The target was a C_GCAxxG_C_C family protein from Butyricicoccus, possibly a single domain of it, and the binder was a nanobody.

Target sequence: MLKERATEYYNNGYNCAETIIRAANDEYRLGLTEEAMKLCGGFGGGMGCGKACGALCGGISAISAKLIDTKAHETPELRADCTRLVAAFNRILGDTECKNLKAKYYSGSGCLETVLLGCEALESVME

Starting nanobody: EVQLVESGGGLVQAGGSLRLSCVASGIIIEDYQIAWYRQPPGNERDWVATIVGRFKVYADSVKGRFTVSRDNAKNTLYLQMNSLEPEDTATYYCWDFFNQIWGQGTLVTVSS

A model of the two together, with the target as the first chain:
């Protein structure tokens, strides 16, 4: 289950983006290598500046890994699914920006609540 | 200072039930992730269950048999363990994610 995988990764010290891509790789069998998943690490903390949520960016990365065969522009469903994920994030979490989501959900659990809500958003698209 | 004190462990026959408690002091558990872990004899600690916001999340090995809950007035986290199996034998710990604090643990032994 995606949320269970994400809980374990997050509690093992991964940031929100790393957590999402690693949990999704396991759950959806994306076939990503360690080297590929490292690319998501920089999305944490809203790309270091409170902007796009790392869990959202991890989800975008998972959609890309699932759908793209060779080129993004030759993947007709890619934009639609990414748009659906952003819409689901807005519906479920109420925002897409790290700074705003921290104001809502950050606590003594760190960003785990945001990560778990992000898992629900991603599941709605990866279905 | 943050302290976590587990209790409720003991010896139980397979198929039985136990309820573990984790009493917290120095933090308000409603605002914190306090998770259950367990350490089987001779093995590493394994995650069991977490409660965060509206989410209750379980390891696959205990899903459907264990239930995590909390009582905010008592600042206490609970683990209800049903349909216990010998493989559930372990020392059970609660863990505070933010402060990186472990409780002392409570031993659960499930006999066949």
């Amino acid at each position: 289950m995606l949320k269970e995988r994400a809980t374990e990764y997050y509690n093992n010290g991964y940031n929100c983006a790393e957590t999402i891509i690693r949990a999704a790789n396991d759950e959806y069998r994306l076939g990503l290598t360690e080297e590929a998943m490292k690319l998501c690490g920089g999305f944490g903390g809203g790309m270091g500046c409170g902007k796009a949520c790392g869990a959202l960016c991890g989800g975008i990365s998972a959609i890309s890994a699932k759908l793209i065969d060779t080129k993004a522009h030759e993947t007709p469903e890619l934009r639609a699914d990414c748009t659906r994920l952003v819409a689901a994030f807005n519906r479920i979490l109420g925002d897409t920006e790290c700074k705003n989501l921290k104001a809502k959900y950050y606590s003594g659990s760190g960003c785990l609540e945001t990560v778990l809500l992000g898992c629900e958003a991603l599941e709605s698209v990866m279905e | 200072e943050v302290q976590l004190v587990e209790s409720g462990g003991g010896l139980v026959q397979a198929g039985g039930s136990l309820r573990l408690s984790c009493v917290a002091s120095g933090i308000i558990i409603e605002d914190y992730q306090i998770a259950w872990y367990r350490q089987p004899p001779g093995n590493e600690r394994d995650w069991v269950a977490t409660i965060v916001g509206r989410f209750k999340v379980y390891a696959d090995s205990v899903k459907g048999r264990f239930t995590v809950s909390r009582d905010n007035a008592k600042n206490t986290l609970y683990l209800q363990m049903n349909s216990l199996e010998p493989e559930d034998t372990a020392t059970y710990y609660c863990w505070d994610f933010f402060n990186q604090i472990w409780g002392q643990g409570t031993l659960v032994t499930v006999s066949s």

The site comprised two helical stretches of the target, K3 to N11 and L112 to E120, together with M1 and the loop from Y106 to G110. Residues are numbered sequentially along each chain, without an antibody numbering scheme. All structures and binding changes came from a computational model, and none was measured.

The nanobody's CDR1 met the target's loop and N11, CDR2 lay across the helices, and CDR3 reached Y10, N11 and the loop. Its framework residues W47 and K63 contacted the target's E4. Each variant was built on and compared with the template, the best design up to that point.

The predicted consequence of Y58H + F98N was weakened binding. In CDR2, histidine grazed the target's E4 just as tyrosine had, and in CDR3, asparagine still lay against the target's G108. The binder's Q33 even gained a backbone hydrogen bond to S109, so the contacts did not explain the decline.

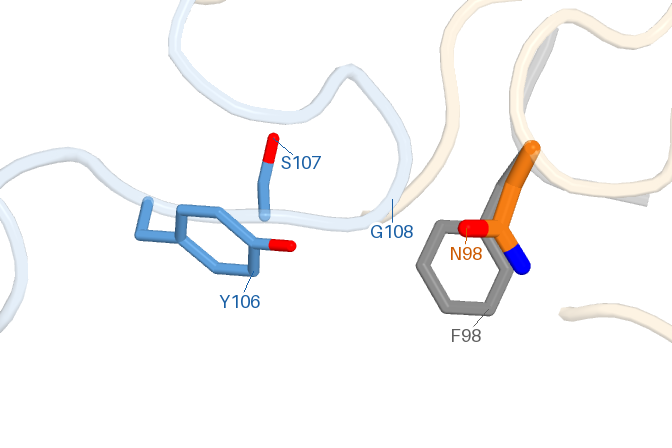
F98N beside the target's Y106, S107 and G108, with the old side chain gray, the new one orange and target residues blue. Only one of the repeated predictions is pictured each time, with dashes for its possible hydrogen bonds; the text counts only contacts that most of the models share.

With F55D + Y58S + F97N + F98Y, the binder was predicted to bind far less readily and could not be placed reliably. F55 in CDR2 had rested on the target's K3, L116, L117 and E120, and F97 in CDR3 on Y10, N11 and S109. Aspartate would suit the leucines poorly and might repel E120, although four simultaneous substitutions left the cause uncertain.

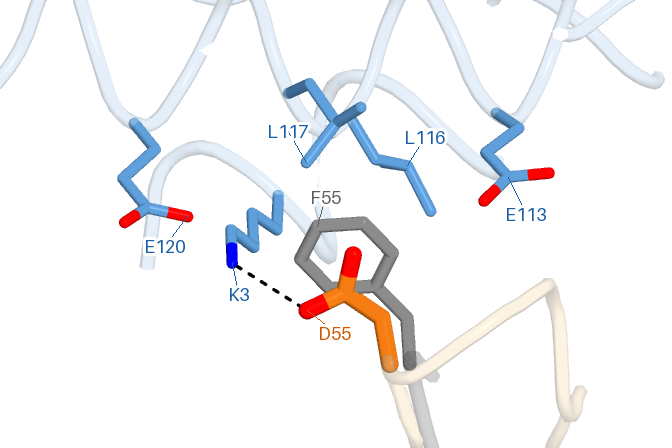
F55D with the target's K3, E113, L116, L117 and E120.

For G53P + F97N, the model indicated looser binding. Proline in CDR2 made fuller contact with the target's E113, while the neighboring R54 gave up its salt bridge to E120 for contacts with Y105 and E113. Asparagine at 97 only brushed Y10 and N11. Either the rearranged CDR2 contacts or the missing ring could have been responsible.

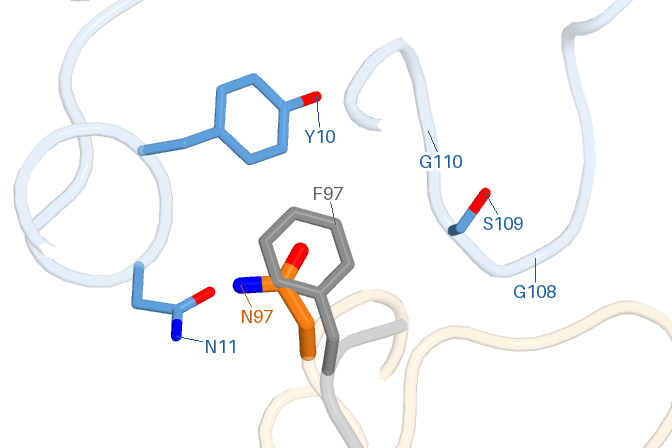
F97N with the target's Y10, N11, G108, S109 and G110.

T50N + V52H, both in CDR2, greatly weakened predicted binding and left no dependable model of the complex. T50 had contacted the target's T7, and V52 had fitted against S109, L112 and E113. A larger, polar histidine may have been hard to accommodate beside L112, but its effect was not separated from that of asparagine.

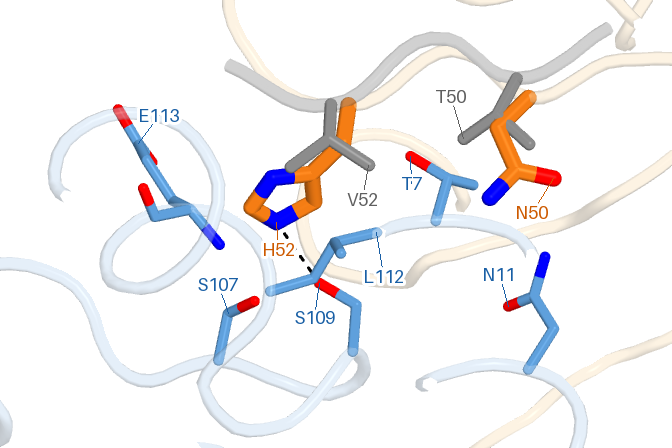
V52H + T50N with the target's T7, N11, S107, S109, L112 and E113.

Carrying D31N + V52L + F55R + Y58F, the binder was expected to engage the target much less readily, and its position was unresolved. D31 in CDR1 had bonded to the target's G108 through its backbone, which asparagine could also do. Likelier liabilities were the extra bulk at 52 and a charged arginine where F55 had covered the target's leucines.

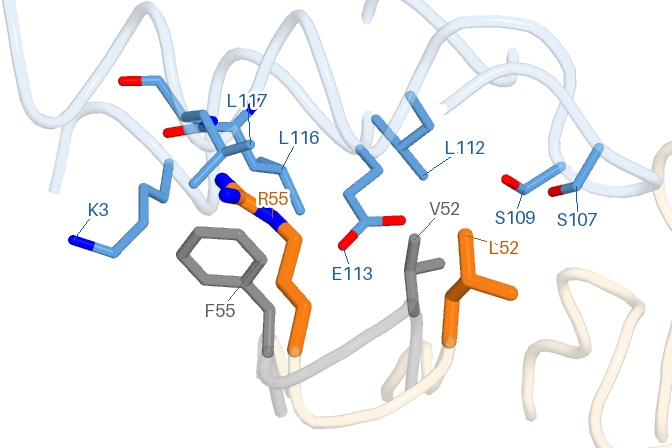
F55R + V52L, laid onto the earlier design's pose, with the target's K3, S107, S109, L112, E113, L116 and L117.

V57K + Y58V + W95S + F98S gave much looser predicted binding, with no trustworthy placement. The serines removed CDR3 rings that had rested on the target's N11 and G108. Lysine replaced a CDR2 valine that had contacted K3 and E4, bringing a positive charge near a like charge as well as an opposite one. Any of these changes might have contributed.

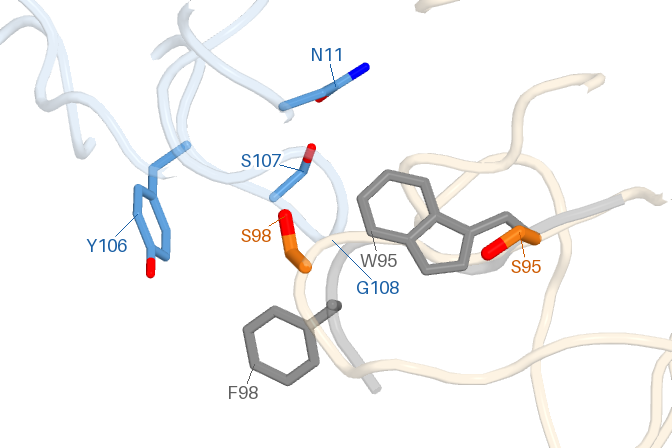
F98S + W95S, laid onto the earlier design's pose, with the target's N11, Y106, S107 and G108.

The computed effect of Y32N + F97Q was a large loss of binding, and the model settled on no clear arrangement. Y32 in CDR1 had lain against the target's G108, and F97 against Y10, N11 and S109. Glycine leaves the backbone exposed for a flat ring to cover, and amides probably replaced both aromatic surfaces poorly.

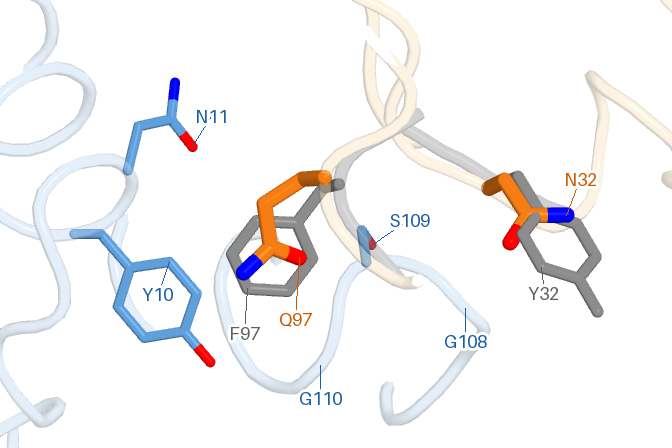
F97Q + Y32N with the target's Y10, N11, G108, S109 and G110.

With F97Y + F98G, the binder was predicted to bind about as before, and the template was retained. Tyrosine preserved the contacts with the target's Y10, N11 and S109, while glycine exchanged side-chain packing for a backbone hydrogen bond to G108. The ring at 98 thus appeared dispensable in this combination, which kept a ring at 97.

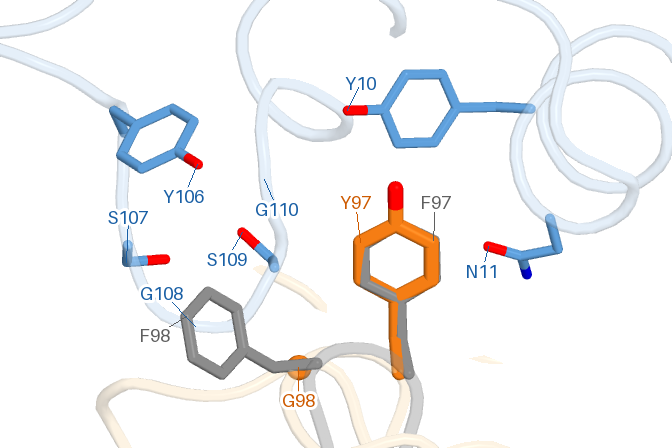
F97Y + F98G with the target's Y10, N11, Y106, S107, G108, S109 and G110.

For Q33S + R54L + F55S + F97Y, modelled binding was far looser and the orientation uncertain. The substitutions removed the side chains that had hydrogen-bonded to the target's N11, formed the salt bridge with E120, and covered L116 and L117. Since tyrosine at 97 had already been accommodated, suspicion fell on the other three.

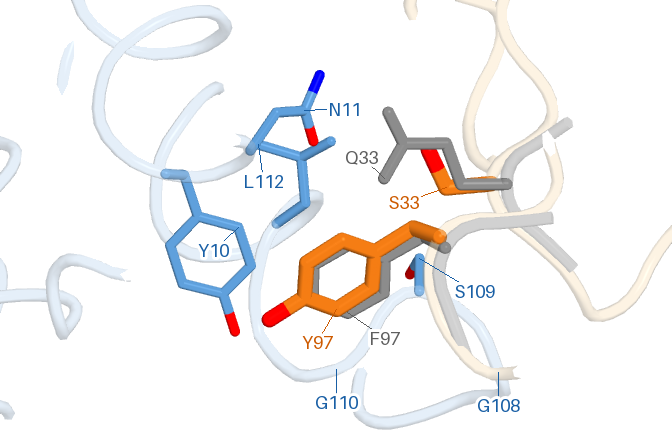
F97Y + Q33S with the target's Y10, N11, G108, S109, G110 and L112.

The predicted consequence of G53K was strengthened binding. Glycine had scarcely reached the target's E113, whereas lysine lay against it. The long side chain supplied contact surface, and its positive charge probably suited the glutamate, although no salt bridge was seen. This variant became the template.

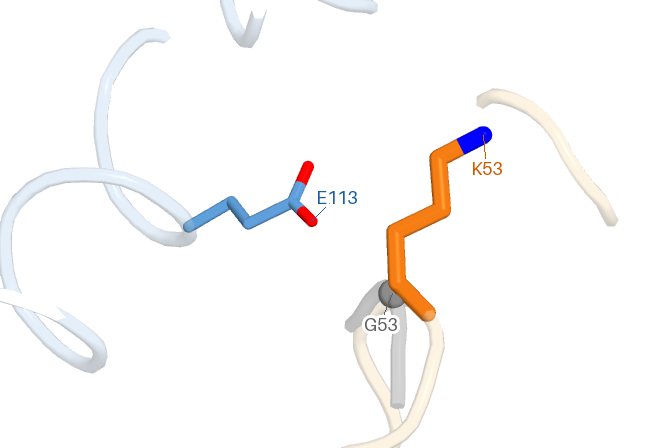
G53K beside the target's E113.

Given D31S + F55L + W95R + F97D, the binder was computed to bind far less readily, and no credible complex emerged. Three aromatic contacts were altered at once. Leucine kept position 55 nonpolar but offered less surface, while arginine and aspartate put charges where rings had met the target's uncharged Y10 and N11. Their separate costs could not be determined.

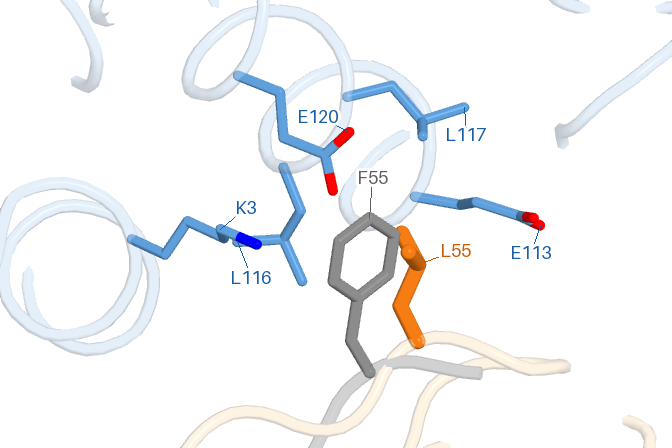
F55L with the target's K3, E113, L116, L117 and E120.

F97Q alone made predicted binding much looser. Phenylalanine had sat firmly against the target's Y10, N11 and S109, but glutamine lost Y10 and merely skimmed N11 and the loop from G108 to G110. This single substitution suggested that the broad ring was needed, and it could account for much of the loss with Y32N + F97Q.

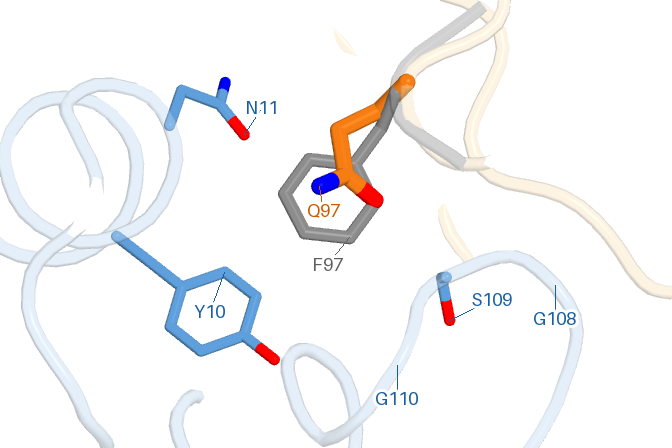
F97Q with the target's Y10, N11, G108, S109 and G110.

The modelled result of Y32S was weakened binding. Tyrosine had covered the target's G108, whereas the short serine made only glancing contact with G108 and S109. Both side chains carry a hydroxyl, so the ring's reach and surface were probably what mattered.

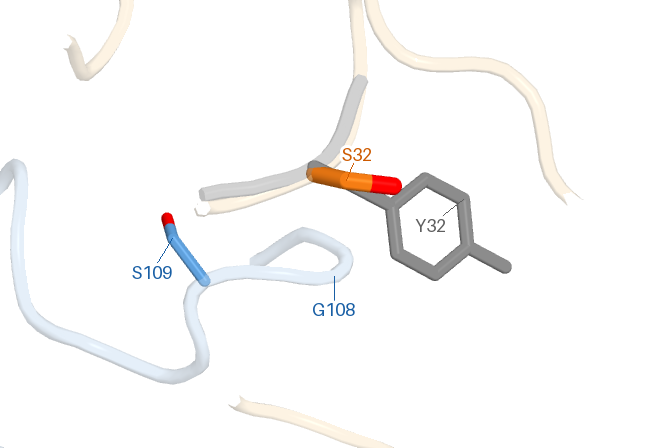
Y32S beside the target's G108 and S109.

With I29V + V57L, the binder was expected to bind more readily. Position 29 in CDR1 had no persistent target contact before or after. V57 in this template lay against the target's T7, whereas the longer leucine reached K3, E4 and L116. Added nonpolar contact between the helices was the likelier explanation, though leucine was not tested alone. Both substitutions entered the template.

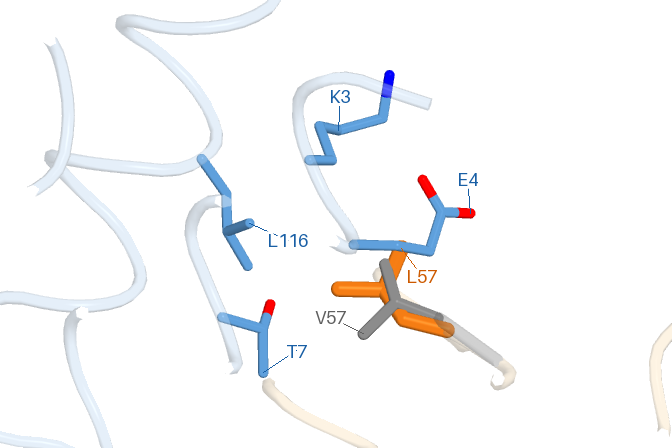
V57L with the target's K3, E4, T7 and L116.

For I28T + D31S + Q33A + T50Q, the prediction was tighter binding. Position 28 stayed clear of the target, and serine at 31 kept the backbone hydrogen bond to G108. Alanine at 33 retained contact with S109 but lost L112 and the hydrogen bond to N11, which glutamine at 50 now supplied in place of threonine's contact with T7. The binder's V52 traded S109 for L116, and L57 gained T7. Shrinking residue 33 may have made room for Q50, but no single substitution could be credited. All four were carried forward.

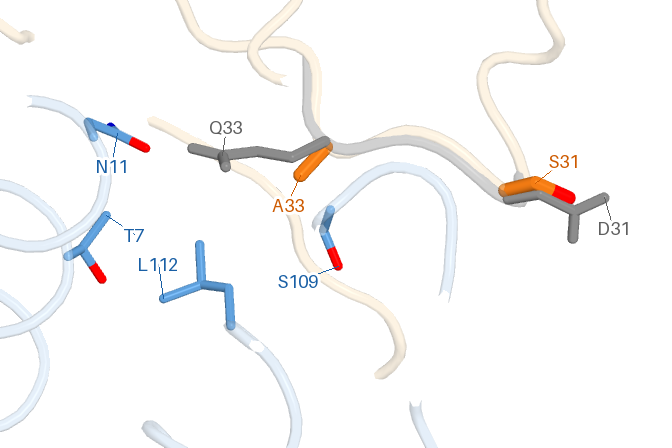
Q33A + D31S with the target's T7, N11, S109 and L112.

The computed consequence of Y58N + F98H was greatly weakened binding. Position 58 remained marginal to the target's E4, but histidine hardly met G108, where phenylalanine had contacted both Y106 and G108. The binder's Y32, W95 and F97 also lost contact with G108, N11 and Y10, respectively, suggesting a disturbance across the aromatic group. The template was kept.

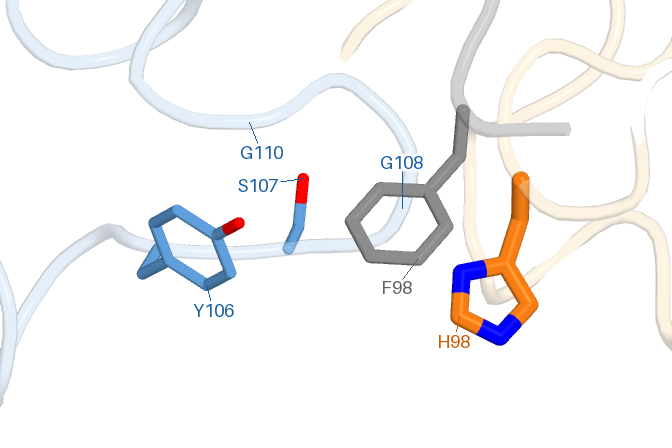
F98H with the target's Y106, S107, G108 and G110.

The best design combined I28T + I29V + D31S + Q33A + T50Q + G53K + V57L. It had a confidently modelled interface and was predicted to bind far better than the starting nanobody.

Final nanobody: EVQLVESGGGLVQAGGSLRLSCVASGITVESYAIAWYRQPPGNERDWVAQIVKRFKLYADSVKGRFTVSRDNAKNTLYLQMNSLEPEDTATYYCWDFFNQIWGQGTLVTVSS

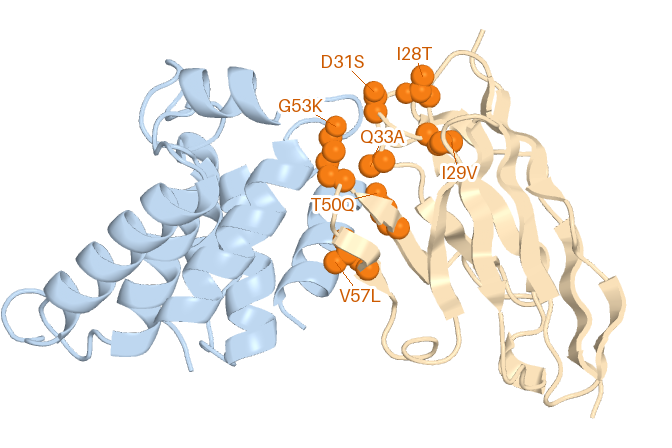
The final complex, with the target pale blue, the binder pale orange and side chains that differ from the start as orange spheres.

Against this target, the predictions favored aromatic rings along the loop and the nearby helix. The clearest cases were the binder's F97 against the target's Y10, N11 and S109, and Y32 against G108. Tyrosine at 97 was tolerated together with glycine at 98. The best design also kept W95 and F98, a backbone hydrogen bond from 31 to G108, and a small residue at 33 paired with a glutamine at 50 that bonded to N11.

Across the helices, the predictions favored nonpolar side chains at binder positions 52, 55 and 57 around the target's L112, L116 and L117, with W47 against E4, T7 and E8. Positive residues suited the glutamates, K53 facing E113 and R54 facing E120. The clearest changes to avoid were glutamine at 97 and serine at 32. Every variant that enlarged V52 or replaced F55, Y58 or W95 also fared worse, though always with other substitutions present, so the case for preserving those residues was less direct.